# Reading binder mutants against THEM4 from Corallincola

The target is acyl-coenzyme A thioesterase THEM4 from Corallincola, possibly one domain of it.

Target sequence: MNPLTLGLGFSTTSASSVAADCRITAAWQGYSGIMHGGVISTLLDAAMTHCLFHHGVKALTAELNVKFVRPVAVGLQLHVSAALVKQRRAVFWLNAELADSSAIYATAAAKFVRAEC

Starting binder, 94 residues: SSEDSLLASNRFITFLRAFIDAFEYEAELKNKENFEEQTVKITFDSEIIDSPKDVKKVYEKYVKELKEKNPEYFEKIEDFLLEFYKEYMKFFSS

Modelled complex:
Amino acid sequence: MNPLTLGLGFSTTSASSVAADCRITAAWQGYSGIMHGGVISTLLDAAMTHCLFHHGVKALTAELNVKFVRPVAVGLQLHVSAALVKQRRAVFWLNAELADSSAIYATAAAKFVRAEC
Amino acid sequence: SSEDSLLASNRFITFLRAFIDAFEYEAELKNKENFEEQTVKITFDSEIIDSPKDVKKVYEKYVKELKEKNPEYFEKIEDFLLEFYKEYMKFFSS
């Protein structure tokens, strides 16, 4: 598994947003049948990181706030998406969500700082 | 490349912190009848990882912190954390 993507394929959904399909597997569960909150948080961060990649930006997560809206059952077919909200110099604010067509399961808001190399 | 190495290290650290800071959420899931929406701030140390060599040190620090904080929770996720760490290290071994 690629640690940068968690095995997901992200593609653009608009000029400022990306998404990936994800099927929730038992390998990602915490308590029986429910996706671990740590994995949820990591998926949301990965989506935001890749959103920045599509804008030609490589950046490091500096702050991450995750809102857990409802339990994520193993077996669900969801999408994880992210969008660039604003930028000030080398600082980028993004949001992300894990959802299907009927419900939002989790959201995130994050601040990223451009990686200098 | 050094830029790709830094990005992967940051992603791995984010992963570790997410598992540590999600502890309260995981405890609440035991009581599914009363699930309430909650927000968790994933915290980052002031230290910056500049190379894959530093990742082992950070991994050991965070694993120790998690084991001390909640040994029962650590036992449940220990194999998952170790597998993810091994995949990260393969990514950077040449």

The structures and binding changes below are all computed by models, and none of them has been measured.

## 1. L7F/F19A/K76I

This mutant replaces L7 and F19 on the binder's first helix and K76 on its third. It is predicted to be neutral, so the starting binder remains the running best. F7 still packs against the target's F53 and K58, trading A59 for L60. A19 loses nearly all of F19's contact with the target's H36, G38 and V39, while I76 stays against Y31. Phenylalanine probably suits position 7 because it stays large and greasy; the contacts don't explain why losing the ring at 19 costs so little here.

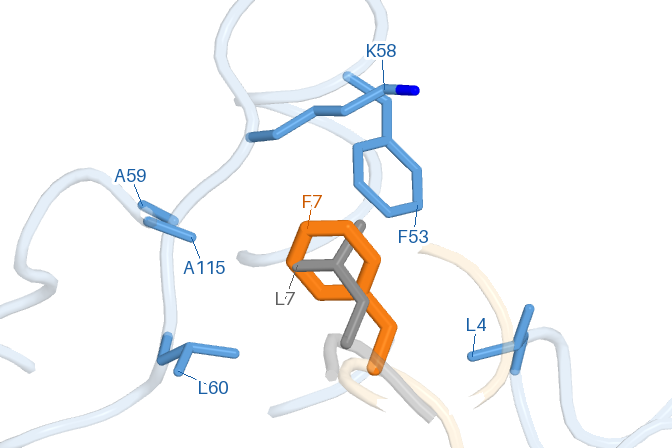
Close-up of L7F, with the old side chain in gray, the new one in orange and target residues including F53, K58 and L60 in blue. In every panel, a dashed line is a polar contact in that particular model; the description keeps to bonds found in a majority of the models.

## 2. L6N/Y25E

Both replacements are on helix 1, and the modelled interface deteriorates. The running best is unchanged. Before the change, L6 packs against the target's L60, and Y25 lies against G37 and F68. Afterwards the model cannot place either new side chain reliably. A likely reason is polarity: asparagine and glutamate give up greasy surface that L60 and F68 can use. The two changes come together, so neither can be blamed alone.

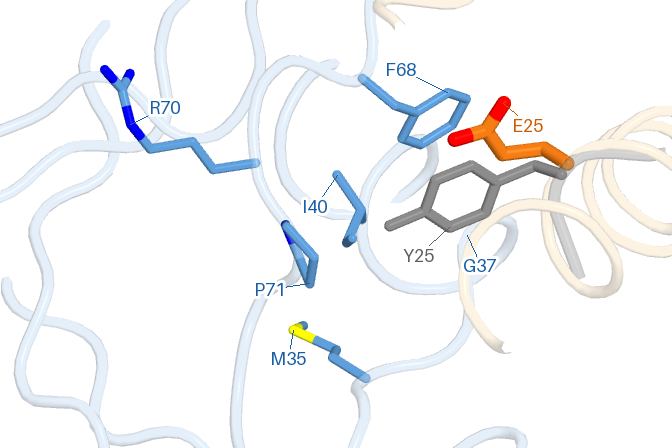
Close-up of Y25E with target residues including G37 and F68.

## 3. F19Y/E26D

Here helix 1 gets a tyrosine at 19 and a shorter acid at 26. The mutant is expected to bind about as well as the running best, which stays in place. Y19 keeps F19's contacts with the target's H36, G38 and V39. D26 still touches H36 but loses Y31 and the side-chain hydrogen bond to the backbone of G37. The pair may be tolerated because the ring and the negative charge both survive.

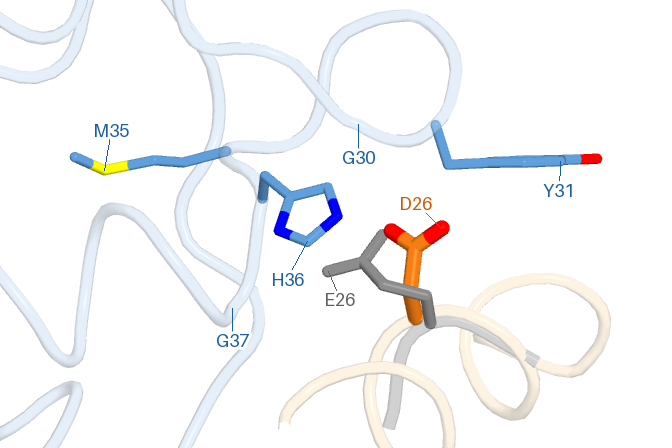
Close-up of E26D with target residues including Y31, H36 and G37.

## 4. R11F/V40I

One replacement is on helix 1, the other on the first strand. The mutant is expected to be a stronger binder and becomes the running best. R11 starts with a salt bridge to the target's D45, a side-chain hydrogen bond to the backbone of T42, and packing on L4, A46 and T49. F11 gives up the polar links and packs on P3, L4, T42 and A46. I40 keeps V40's backbone pairing with V66 and its contact with F68. Phenylalanine plausibly gains from the greasy P3 and L4, but the two replacements are not separated.

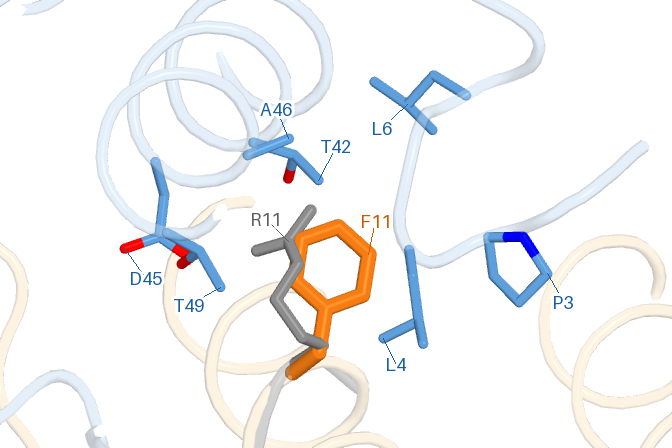
Close-up of R11F with target residues including P3, L4, T42, D45 and A46.

## 5. N34Y/K76E/Y88F

With a loop replacement at 34 and two on helix 3, this mutant is predicted to be beneficial, and all three changes are carried forward. Y34 has no steady contact with the target, and neither did N34. E76 drops the slight touch K76 had with G30 and Y31. The visible gain is at 88, where F88 packs on P3 and L4 while Y88 only grazed P3. Losing the hydroxyl may suit that nonpolar patch, though the mutant doesn't isolate this effect.

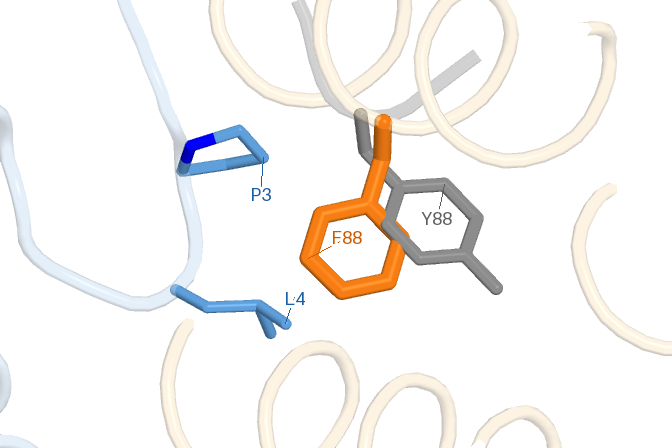
Close-up of Y88F with target residues P3 and L4.

## 6. A18K/E37D/I40V

These replacements fall on helix 1, a loop and strand 1. The mutant is predicted to be strongly deleterious and is set aside. In the running best, A18 sits lightly near the target's G38, S41 and T42, E37 forms a salt bridge with K67, and I40 pairs with the V66 backbone and packs on F68. None of the three new residues is placed with confidence. The bulk and charge of lysine at a close-fitting alanine position are a plausible cause, but the mutant cannot prove it.

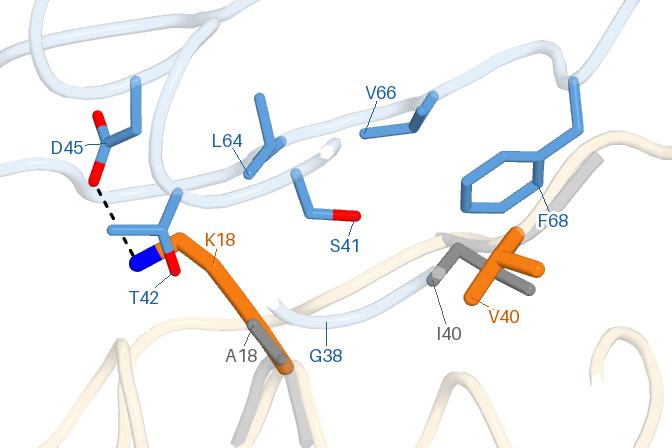
Close-up of A18K and I40V with target residues including G38, S41, T42, V66 and F68.

## 7. S2H/Y25N/F44L

Two helix 1 residues and one on strand 1 change, and the result is expected to be a weaker binder. The running best stands. H2 has no steady contact, where S2 had only a slight one with the target's C117. N25 keeps F68 but loses G37. L44 keeps its backbone pairing with A62 and its packing on T61, but no longer packs on A62 or E63. Less side-chain surface at 25 and 44 is a reasonable explanation.

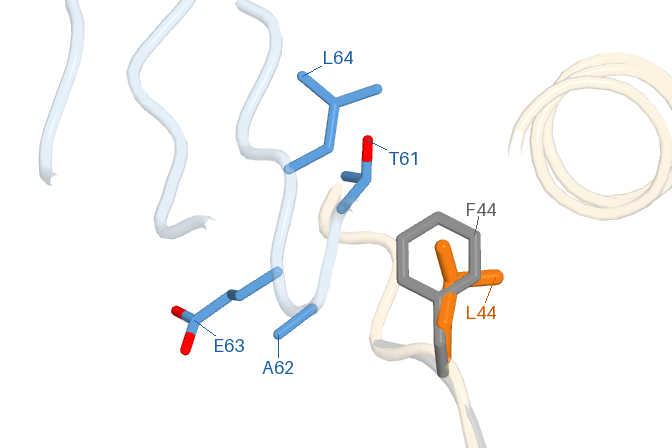
Close-up of F44L with target residues T61, A62, E63 and L64.

## 8. F11L/K30Y/I77E

Helix 1 changes at 11 and 30, helix 3 at 77, and the modelled interface deteriorates. Nothing is carried forward. L11 holds on to the target's L4 and A46 but loses P3 and T42. Y30 packs on Y31 just as K30 does. E77 retains only a trace of I77's packing on H36. The smaller side chain at 11 and the charge at 77 both reduce greasy contact, which may outweigh a new hydrogen bond between T14 and D45.

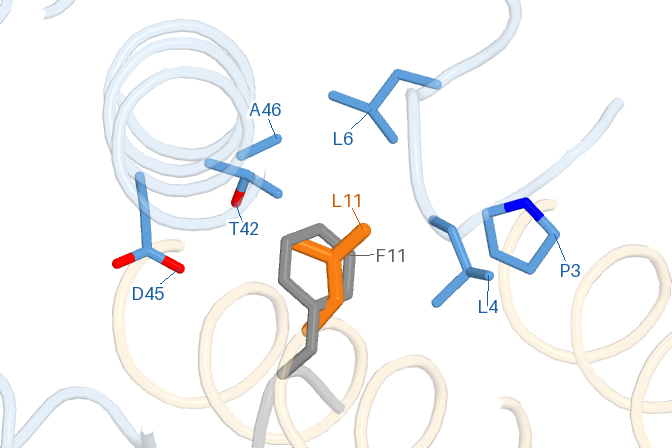
Close-up of F11L with target residues including P3, L4, T42 and A46.

## 9. A18S/F19A/E26K

All three replacements are on helix 1, and the mutant is predicted to be far weaker than the running best, which is kept. S18 packs on the target's G38. A19 retains only a slight touch there, losing H36 and V39. K26 has no steady contact, whereas E26 packs on H36 and bonds through its side chain to the G37 backbone. The reversed charge at 26 is a plausible contributor, since the acid's polar link disappears with it.

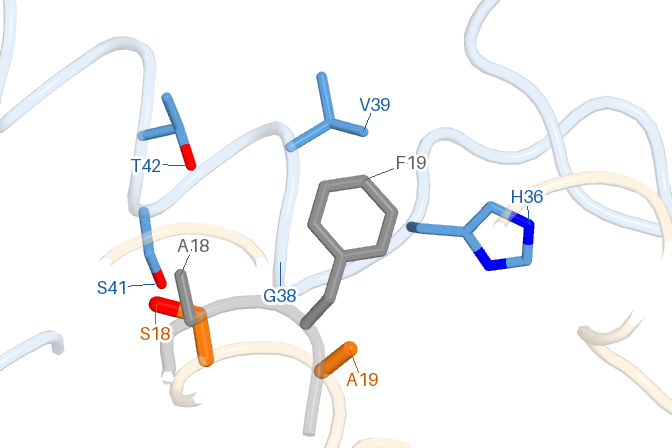
Close-up of A18S and F19A with target residues including H36, G38 and V39.

## 10. A18I/F35W/F91W

This mutant enlarges side chains on helix 1, in a loop and near the end of helix 3. It is predicted to be deleterious, so the running best holds. I18 gains packing on the target's G38, S41 and L64. W35 keeps F35's contacts with F68, V69, R70 and P71 and adds a side-chain hydrogen bond to the V69 backbone. W91 keeps P3 but loses L4. Added bulk may disturb the fit elsewhere, as N10 loses a hydrogen bond to the T61 backbone, but the local contacts alone don't explain the result.

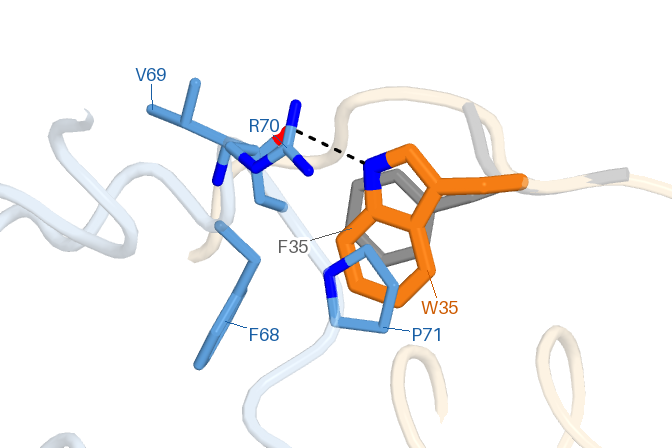
Close-up of F35W with target residues F68, V69, R70 and P71.

## 11. L7A/E26I

Two helix 1 positions change, and the modelled interface deteriorates sharply. The running best is retained. L7 packs on the target's F53, K58, A59 and L60, while A7 merely grazes L4. I26 packs on Y31 and H36 but loses the side-chain hydrogen bond to the G37 backbone. The small alanine probably leaves much of the surface around 7 uncovered, although the loss of charge at 26 may also matter.

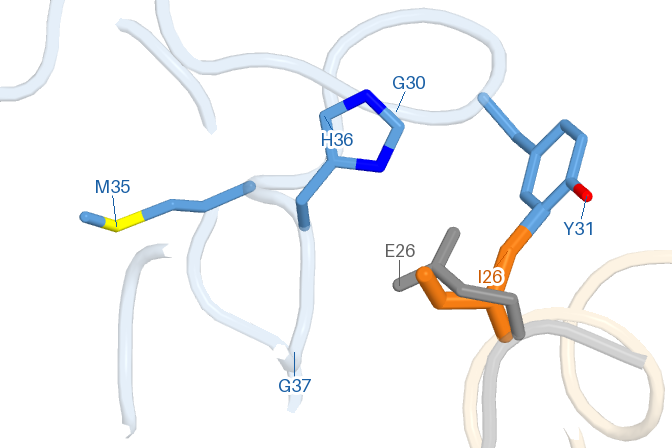
Close-up of E26I with target residues including Y31, H36 and G37.

## 12. N10A/F19R/K30N

With three helix 1 replacements, this mutant is expected to be a much weaker binder and is not carried forward. A10 loses N10's side-chain hydrogen bond to the T61 backbone and most of its packing on L60. R19 still packs on the target's H36 and G38 but not on V39, and N30 keeps K30's contact with Y31. Charge at 19, beside V39, and the lost polar link at 10 are both plausible causes.

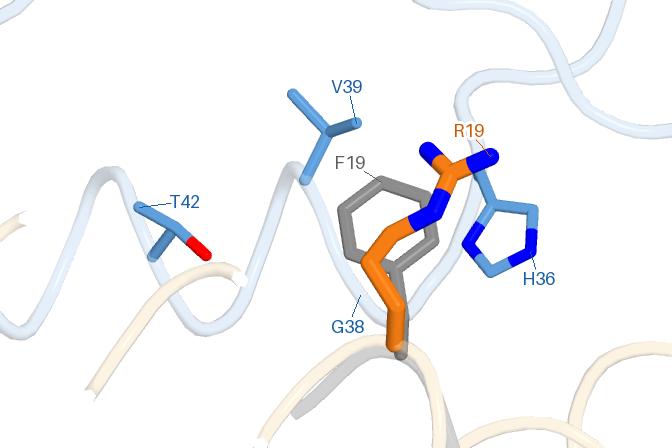
Close-up of F19R with target residues H36, G38, V39 and T42.

## 13. L7I/F11R/F88Y

This mutant changes two helix 1 residues and returns 11 and 88 to their starting identities. It is predicted to be neutral, and the running best stays as it was. I7 keeps the target's F53 and K58. R11 regains its salt bridge with D45 and packs on A46 and T49, giving up P3 and L4. Y88 keeps P3 but loses L4. The regained charge pairing may compensate for the lost greasy contact, which suggests that position 11 has two workable solutions.

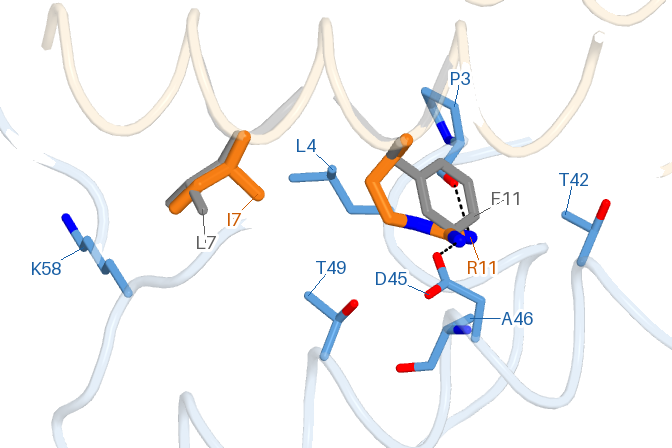
Close-up of L7I and F11R with target residues including L4, D45, A46 and K58.

## 14. F19Y/L29S/F80H

Two replacements on helix 1 and one on helix 3 give a mutant expected to be a weaker binder, so the running best is kept. Y19 preserves the contacts with the target's H36, G38 and V39. S29 loses L29's light touch on Y31 and I34. H80 only grazes A27, whereas F80 packs on W28, Q29, H36 and V39. The more polar side chains at 29 and 80 are the likelier problem, given that Y19 changes so little.

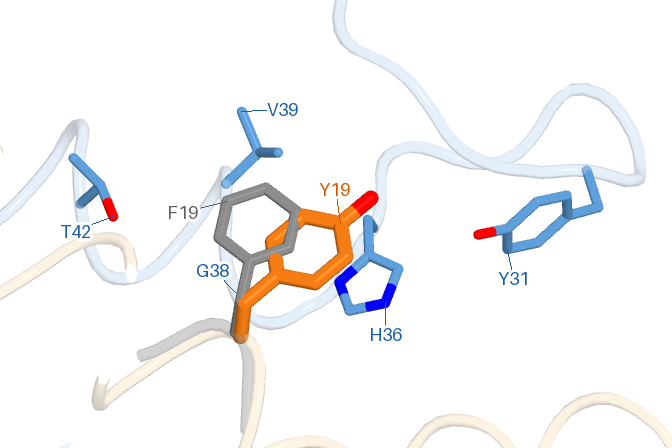
Close-up of F19Y with target residues including H36, G38 and V39.

## 15. F11L/F19L/E37Y

Two helix 1 rings become leucines and a loop acid becomes tyrosine. The modelled interface deteriorates, and the mutant is dropped. L11 packs only on the target's L4, losing P3, T42 and A46. L19 keeps H36 and G38 but not V39. Y37 has no steady contact, so E37's salt bridge with K67 is gone. Leucine probably covers less surface than phenylalanine at 11 and 19, though the shares cannot be divided.

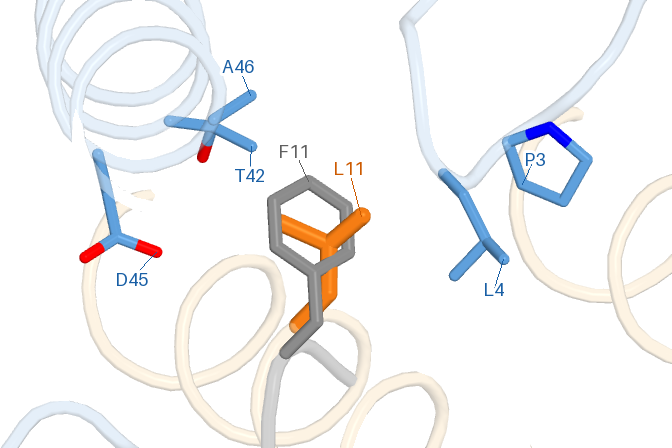
Close-up of F11L with target residues including P3, L4, T42 and A46.

## 16. K41S/F80V

One replacement is on strand 1, the other on helix 3. The mutant is predicted to bind about equally well, and the running best does not change. S41 swaps K41's packing on the target's E63 and N65 for a hydrogen bond to N65. V80 has no steady contact, though F80 packs on W28, Q29, H36 and V39. Valine is at least still nonpolar, but the contacts don't really explain why losing the ring costs nothing overall.

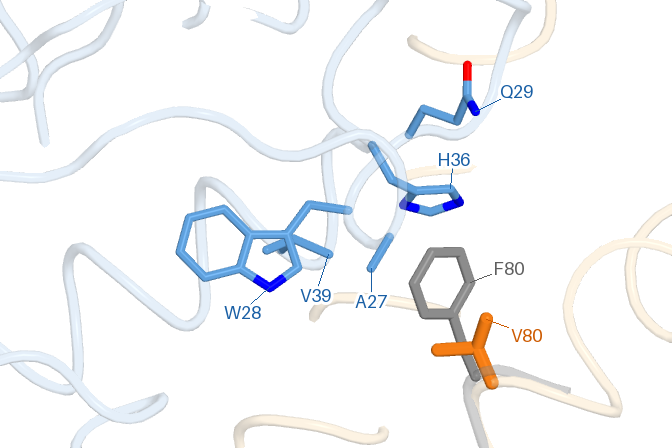
Close-up of F80V with target residues A27, W28, Q29, H36 and V39.

## 17. F19N/A22N/F80E

Two asparagines on helix 1 and a glutamate on helix 3 make a mutant predicted to be far weaker. The running best remains. N19 forms a hydrogen bond to the target's H36 but loses the packing on G38 and V39. N22 stays on G37 and adds a side-chain hydrogen bond to its backbone. E80 merely grazes Q29. The new polar links probably don't repay the greasy contact lost at 19 and 80.

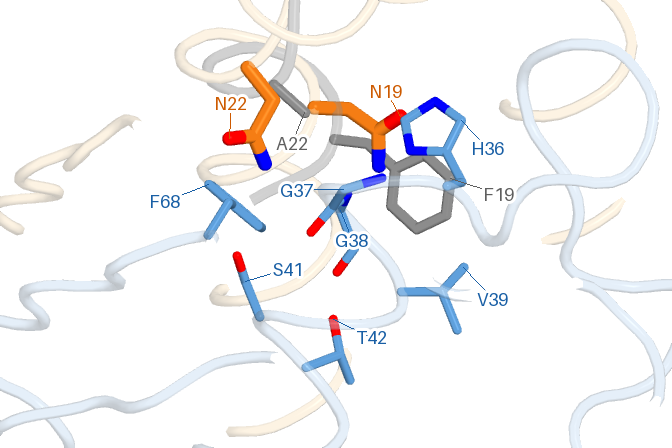
Close-up of F19N and A22N with target residues including H36, G37, G38 and V39.

## 18. F15M/T39V/F91L

These replacements sit on helix 1, in the loop before strand 1 and near the end of helix 3. The modelled interface improves, and this mutant becomes the running best. M15 keeps F15's contact with the target's T42. V39 packs on K67, which T39 only grazed. L91 holds L4 but lets go of P3. Elsewhere, L29 packs on Y31, I34 and P71, while E37 loses its salt bridge with K67. All three new side chains are nonpolar, which may suit their surroundings, but no single one can be credited.

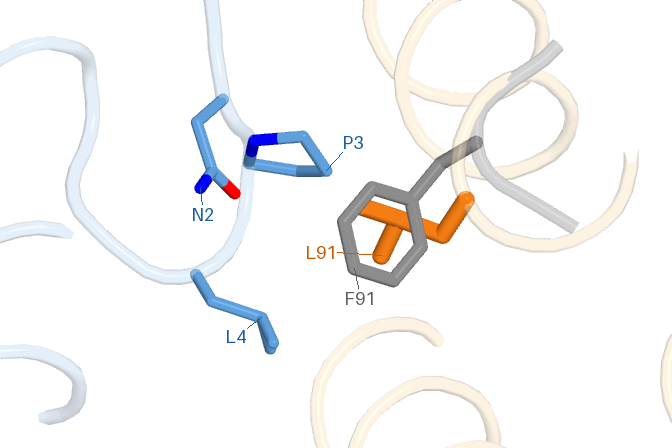
Close-up of F91L with target residues N2, P3 and L4.

## The final binder

The last mutant is the best overall, and it is predicted to be a far stronger binder than the starting one. It carries R11F, F15M, N34Y, T39V, V40I, K76E, Y88F and F91L.

Final binder: SSEDSLLASNFFITMLRAFIDAFEYEAELKNKEYFEEQVIKITFDSEIIDSPKDVKKVYEKYVKELKEKNPEYFEEIEDFLLEFYKEFMKLFSS

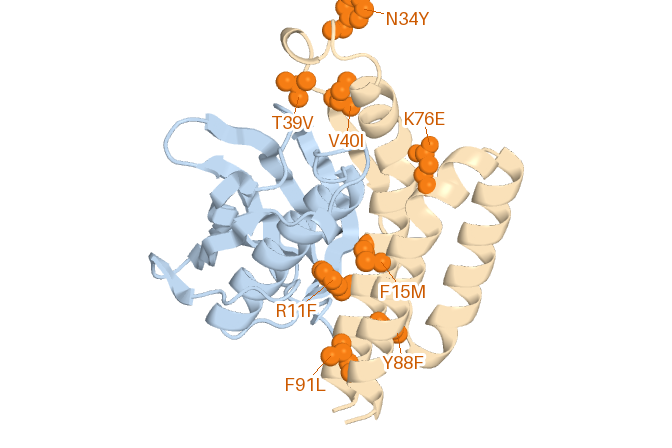
The whole final complex, with the target in pale blue, the binder in pale orange and the side chains that differ from the start shown as orange spheres.

## What this target wants from a binder

The predictions favor a mostly greasy helix 1 with a few well-placed polar groups. Position 7 wants a large nonpolar side chain near the target's K58: leucine, isoleucine and phenylalanine are all tolerated, while alanine appears in a far weaker mutant. At 11, phenylalanine on P3 and L4 and arginine paired with D45 both look workable; leucine appears only in weaker mutants. Position 19, by H36, G38 and V39, is safest as phenylalanine or tyrosine. Alanine gives mixed results there, and arginine and asparagine occur only in much weaker mutants.

Keep an aromatic at 25, against G37 and F68, and an acid at 26, near H36. Leave 18 as alanine, since lysine, serine and isoleucine all come with losses, though always alongside other changes.

On helix 3, phenylalanine at 88 and leucine at 91 suit the P3 and L4 patch, although tyrosine at 88 is tolerated. Position 80 accepts valine, but histidine and glutamate come with weaker predictions. Strand 1 should keep its backbone pairing with the target's strand, with a branched nonpolar residue at 40. The salt bridge from E37 to K67 seems dispensable, as the final binder lacks it.

Above all, avoid placing polar or charged side chains on greasy target surface without a partner. Most of these replacements were tested in groups, so treat each single-position lesson as a lead.